Side chains at the interface of a minibinder and an anti-sigma factor antagonist

Our target is an anti-sigma factor antagonist from Bacilli, with this sequence: MDMVVNFKKDGTKLYGYVEGEIDTFTASGLREELEAVKITEGMEIKLDLSKVNYMDSTGLGILVAFYKRALREEGKVKIVGLSKRLQRLFEITGLSELMDIETDKKVELSNEGI

Our starting design is a minibinder of 90 residues: MSKYDRLVISLKLMIEILKGIRAHVKRMMKEIKQAIKETKSGKRKKELKQDLSDHADVYVNNKAPIAKKKAQLKEAKAKAKLVKAGLLPA

Modelled complex:
């Protein structure tokens, strides 16, 4: 059961990069990493889930908890890179209507200056 | 506030979130079941039945995580009580 999460902070922006499976066995690691994030007013947080190949309801609960915390701390969270399987999961659970989710476009960033 | 008091608060929030997700899925399943009853097209009915199956899978898989968090909450509450009584370190 492997899950890796990395953060890169750039001023008021935070980029979270999650890879692997988010389930009962890995969920505590993800929760700890997200809880360690210090959210400040106006902070923009982008969670890239493009390398997450599986997520269960425990993982969803952790993401929702983080999202709710971000709202309380006046930060903003955007979810990017959802696979079709995960997009379906977010749709079924109603989270696609609740959370700011970037849909499929500009999947390749071969040139970010254009 | 002890570490167990903070854990209780966190577990309650998590249970609330998971229950909300489960309730939403259950509401969607009810709507899909009704749509199946009202649909005459065989093709559309098959699509709705698949949609219902997808929702049911999510609903079933949501049960164990909630039960686990409720058990953890019960344990955390007990430890918080022992701390308040001076029988466990904070």
């Amino acid at each position: 059961m492997d899950m890796v999460v990395n953060f890169k902070k750039d001023g008021t922006k935070l980029y979270g990069y999650v890879e692997g499976e988010i389930d009962t066995f890995t969920a505590s690691g993800l929760r700890e990493e997200l809880e360690a994030v210090k959210i400040t007013e106006g902070m923009e947080i982008k969670l890239d889930l493009s390398k997450v190949n599986y997520m269960d309801s425990t993982g969803l609960g952790i993401l929702v908890a983080f999202y709710k915390r971000a709202l309380r701390e006046e930060g903003k969270v955007k979810i990017v890179g959802l696979s079709k399987r995960l997009q379906r999961l977010f749709e079924i659970t109603g989270l696609s209507e609740l959370m700011d989710i970037e849909t499929d476009k500009k999947v390749e960033l071969s040139n970010e200056g254009i | 506030m002890s570490k167990y008091d903070r854990l209780v608060i966190s577990l309650k929030l998590m249970i609330e979130i998971l229950k909300g997700i489960r309730a939403h899925v259950k509401r969607m399943m009810k709507e899909i079941k009704q749509a199946i009853k009202e649909t005459k097209s065989g093709k559309r009915k098959k699509e709705l039945k698949q949609d219902l199956s997808d929702h049911a899978d999510v609903y079933v898989n949501n049960k164990a995580p909630i039960a686990k968090k409720k058990a953890q909450l019960k344990e955390a509450k007990a430890k918080a009580k022992l701390v308040k009584a001076g029988l466990l370190p904070a």

The site is mostly helical. Binder helix 1 lays M14 against the target's G61 and I62, I17 against its V64, A65 and K68, and L18 against its S57, while I21, H24 and V25 cover the target's I92 to G94. Binder helix 2 brings H55 and V58 to the target's L89 and I92 patch, and D51 and D54 to its R88. Every structure and outcome here comes from computation, with no affinity measured. Each candidate makes one or more swaps in the current lead, the best binder so far, and is compared with it.

When you put H55N into the binder, predicted affinity for the target falls. The histidine rests against the target's I92, and with asparagine the binder can no longer be placed reliably. A smaller, polar amide probably covers that hydrophobic side chain poorly.

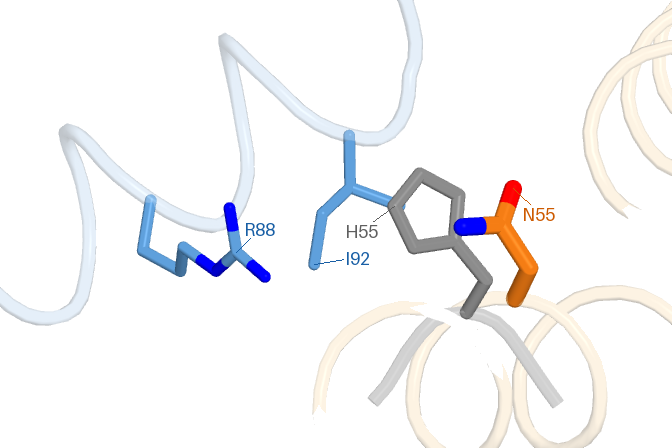
H55N is overlaid on the earlier design's pose, with the old side chain gray, the new one orange, and target residues R88 and I92 blue. These views use one predicted model apiece and draw its polar contacts as dashes; a bond that most other predictions lack is treated as absent in the text.

Modelled engagement of the target by the M14A and H55Y variant wanes. Alanine gives up the methionine's reach toward the target's G61 and I62, and tyrosine asks for more room beside its I92. No dependable pose emerges, and either swap could be responsible.

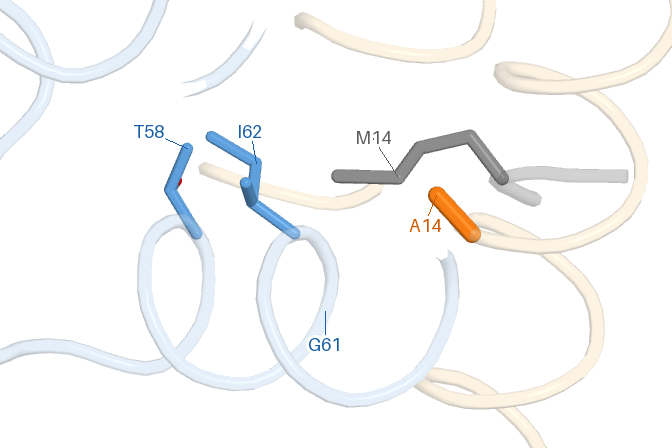
M14A is shown with target residues T58, G61 and I62.

For the binder carrying P65T, predicted association is disfavored relative to the current lead. This helix 2 proline only grazes the target's S57 and T58, and the variant's placement is uncertain, so the contacts do not explain the loss.

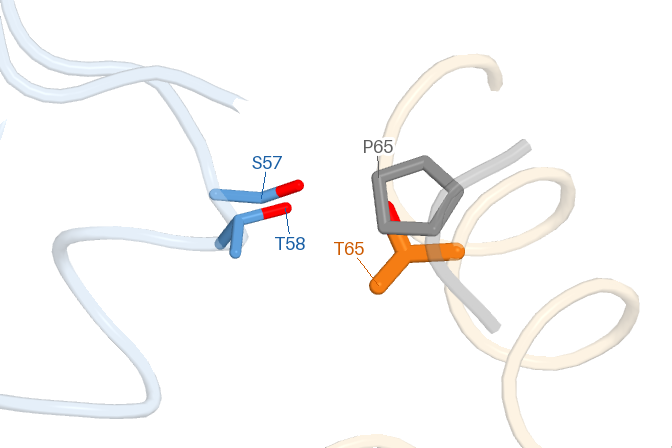
P65T is overlaid on the earlier pose, near target residues S57 and T58.

Put D51Q into the binder, and computed affinity drops. The aspartate forms a salt bridge with the target's R88, which neutral glutamine cannot do. We have no trustworthy structure for the variant, but the missing charge is a likely cause.

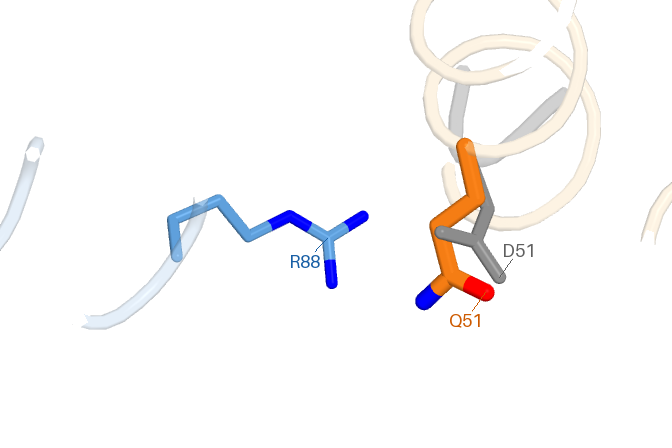
D51Q is overlaid on the earlier pose, beside the target's R88.

Predicted engagement by the H55M variant weakens. Methionine might seem a natural replacement for histidine against the target's I92, yet the complex has no well-defined arrangement. Since asparagine also loses ground, the shape of the histidine ring may matter more than hydrophobicity alone.

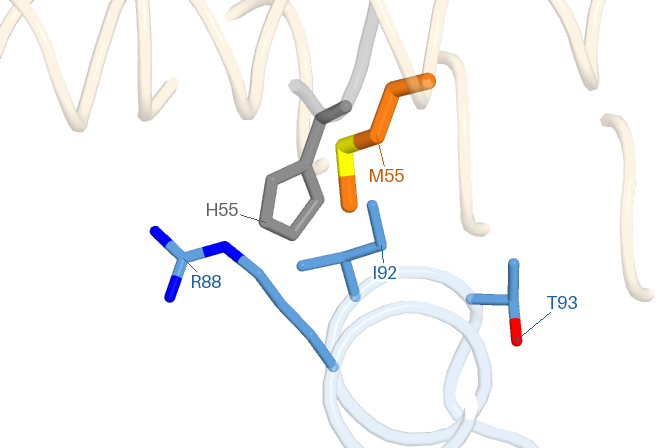
H55M is shown with target residues R88, I92 and T93.

With I17E, association is expected to be less favorable than for the current lead. Isoleucine lies against the target's V64, A65 and K68, while the glutamate variant finds no convincing placement. Burying a charge beside valine and alanine plausibly costs more than the nearby lysine could repay.

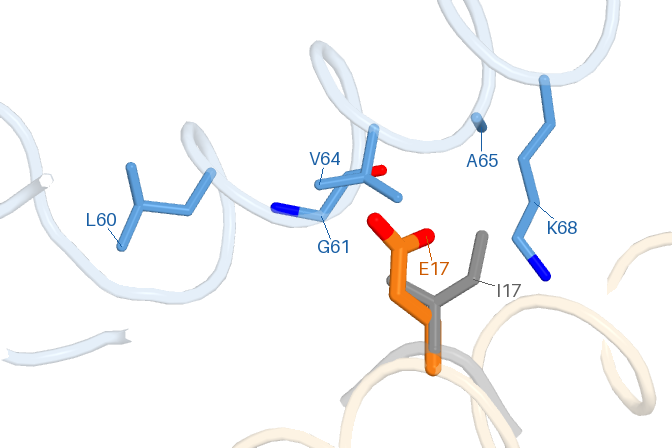
I17E is overlaid on the earlier pose, among target residues including V64, A65 and K68.

When you introduce H24S, predicted affinity declines. The histidine sits against the target's T93 and G94 and hydrogen bonds to the G94 backbone. Serine is probably too short to cover that surface, though the variant's pose is too uncertain to tell. The starting design is still the current lead.

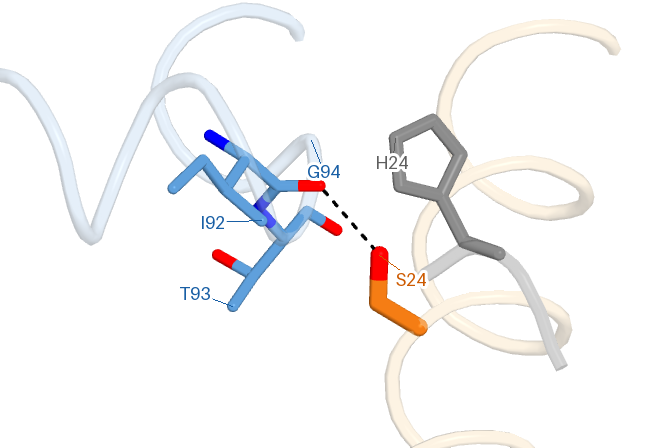
H24S is shown with target residues I92, T93 and G94.

Modelled engagement by the L13E variant intensifies greatly. The leucine, on helix 1, has no consistent partner, whereas glutamate forms a salt bridge with the target's R72. That pairing apparently outweighs the loss of a hydrogen bond from binder N62 to target S57. Unlike I17E, this swap adds a charge without sacrificing interface packing. We carry E13 forward.

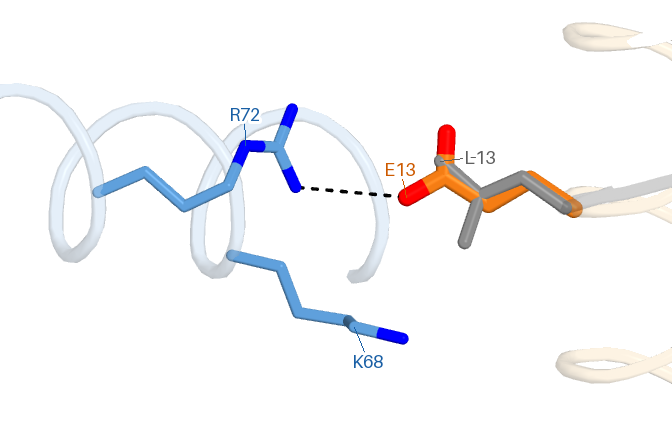
L13E is shown with target residues K68 and R72.

For the binder carrying N61D, predicted association is favored over the current lead. At this helix 2 position, asparagine and aspartate both just brush the target's S57, so the contacts leave the gain unexplained. D61 joins E13 in the current lead.

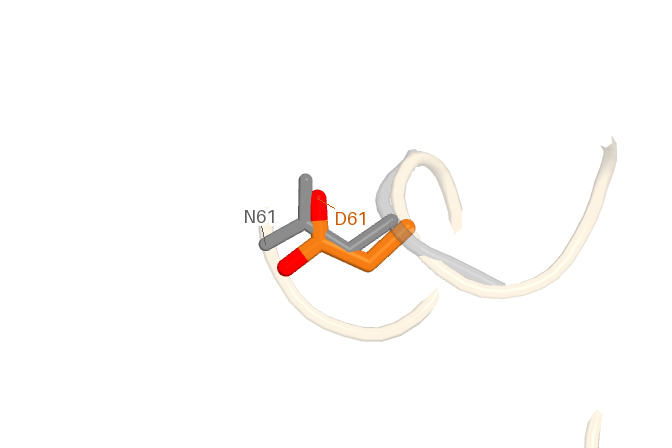
N61D is shown with no target residue close enough to be drawn.

When you put P65G and K69F in together, computed affinity rises sharply. Glycine skims the target's S57 and T58, as proline does. A turn further along helix 2, a lysine with no lasting contact gives way to a phenylalanine that lies against the target's T58. Helix 1 gains too: S10 hydrogen bonds to target E35, M14 reaches target R31, and I17 picks up packing against target K68. The ring may help seat the whole binder, but we cannot divide the credit between the swaps. Both are kept.

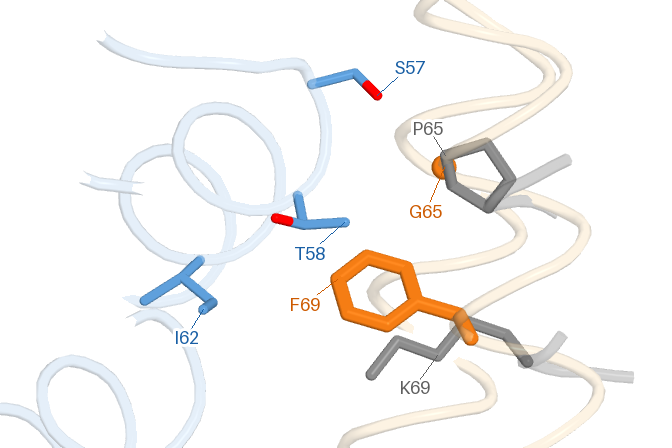
P65G and K69F are shown with target residues S57, T58 and I62.

Predicted engagement by the S10Q and N62L variant persists about unchanged. The longer glutamine keeps serine's hydrogen bond to the target's E35 and adds one to its R31. Leucine, on helix 2, settles against the target's S57, which asparagine hardly reaches, and binder D61 packs there too. Meanwhile binder H24 loses the hydrogen bond it now makes to the target's I92 backbone. Gains and losses may cancel, and neither swap is kept.

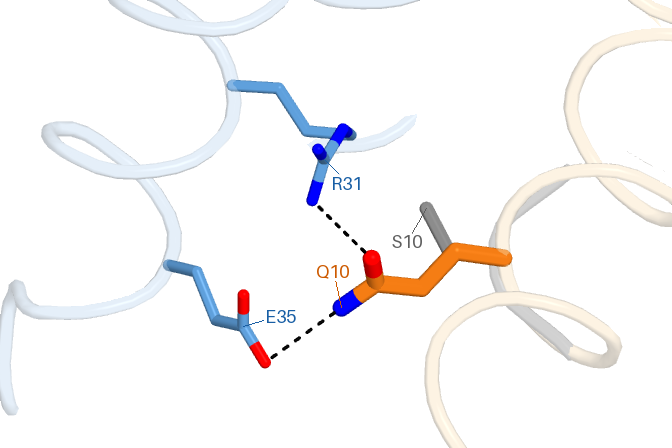
S10Q is shown with target residues R31 and E35.

For the binder carrying H24Y, modelled association is on par with the current lead. Tyrosine still covers the target's T93 and G94 but lacks the hydrogen bond to its I92 backbone. Taken with the serine result, this suggests that a ring's packing matters more here than that bond. We keep histidine.

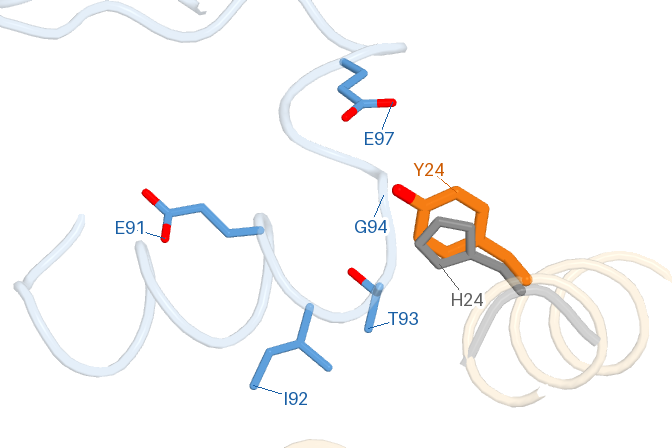
H24Y is shown with target residues including I92, T93 and G94.

Put D61M into the binder, and predicted affinity holds. In the current lead, D61 now hydrogen bonds with the target's S57, but also presses against its similarly charged D56. Methionine packs against both and keeps the hydrogen bond from its own backbone to S57. Relief from repulsion and the added packing may offset the lost side-chain bonds. D61 stays.

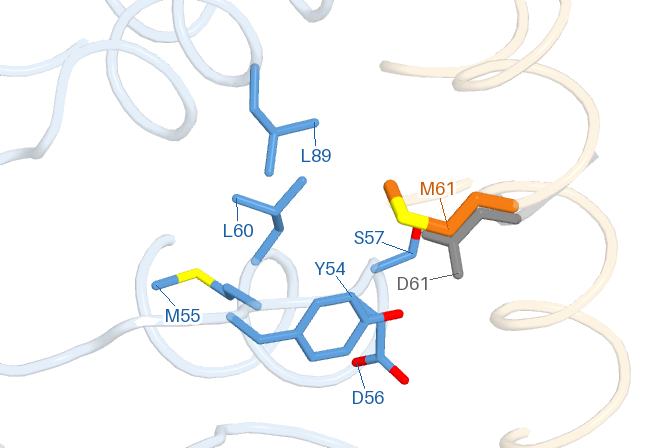
D61M is shown with target residues including Y54, D56 and S57.

Computed engagement by the M14W and F69Q variant wanes. Tryptophan retains methionine's contacts with the target's R31, G61 and I62, adds its A27 and T58, and hydrogen bonds to the T58 backbone. Glutamine, however, loses phenylalanine's hold on T58. Binder I17 also leaves target K68, binder I21 leaves target L95, and binder H24 shifts its hydrogen bond from the target's I92 backbone to that of G94. The bulky indole may displace helix 1, the phenylalanine may be missed, or both. Neither swap is kept.

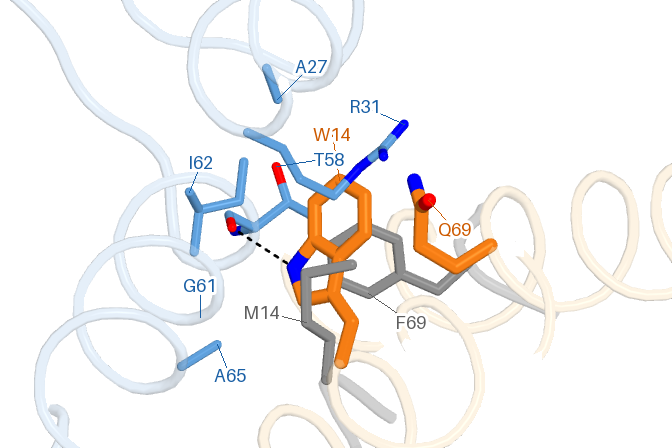
M14W and F69Q are shown with target residues including A27, R31, T58, G61 and I62.

With S10Q alone, predicted association is level with the current lead. Glutamine again hydrogen bonds to the target's R31 as well as E35, and binder R6 gains a salt bridge with E35. Such polar contacts compete with water, which may be why they add so little. The result also suggests that N62L is close to neutral in the earlier pair. S10 stays.

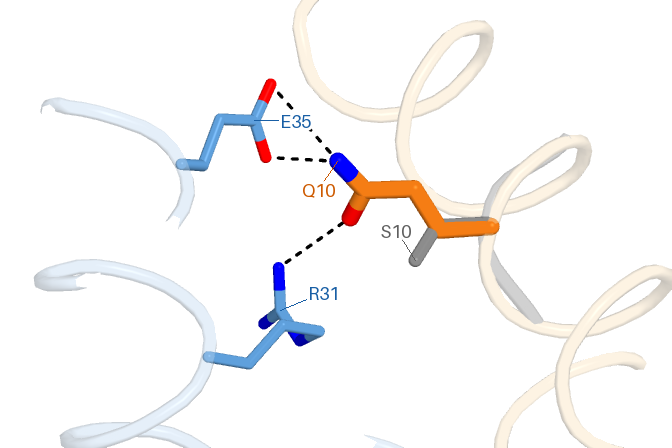
S10Q on its own is shown beside target residues R31 and E35.

When you put V58M and D61Y into the binder, predicted affinity falls steeply. Methionine keeps valine's contacts with the target's L89 and I92 and extends to its T93, but binder V25 comes away from I92. Tyrosine retains only the hydrogen bond from its backbone to the target's S57, giving up aspartate's other bonds there and its contact with target D56. The larger side chains may crowd the interface, though neither is tested alone.

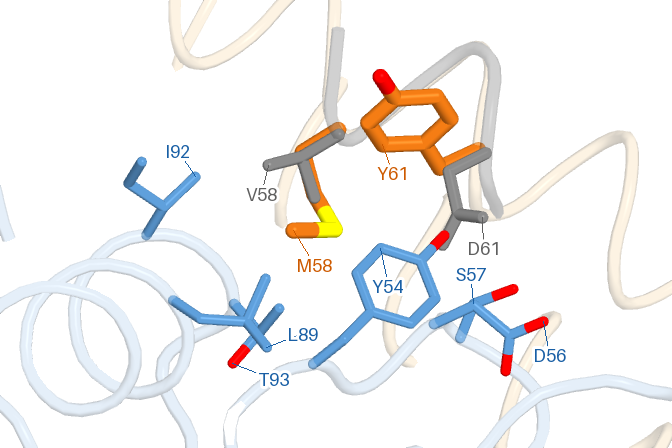
V58M and D61Y are shown with target residues including D56, S57, L89, I92 and T93.

The best design overall carries L13E, N61D, P65G and K69F, and is predicted to bind far better than the start: MSKYDRLVISLKEMIEILKGIRAHVKRMMKEIKQAIKETKSGKRKKELKQDLSDHADVYVDNKAGIAKFKAQLKEAKAKAKLVKAGLLPA

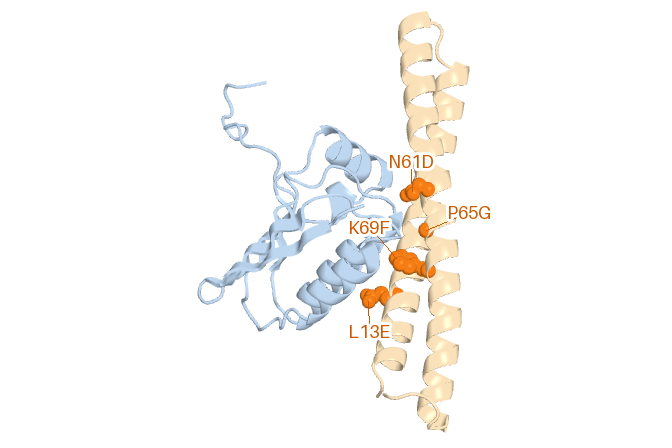
The final complex is shown with the target pale blue, the binder pale orange, and the side chains that differ from the start as orange spheres.

So what does this target want? The predictions favor a hydrophobic center, with binder M14, I17, L18, I21, V25 and V58 covering the target's S57 to A65 and L89 to L95 stretches. They favor acids facing the target's arginines, E13 for R72 and D51, alongside D54, for R88. They prefer histidine at binder position 55, a ring at 24, and G65 together with F69 near the target's T58. Binder position 10 accepts serine or glutamine, 62 appears to accept asparagine or leucine, and 61 accepts aspartate or methionine.

The same predictions argue against a negative charge at binder position 17, a neutral amide at 51, a small side chain at 24 and threonine at 65. They also disfavor the pairs M14A with H55Y and M14W with F69Q, and especially added bulk at 58 and 61 together.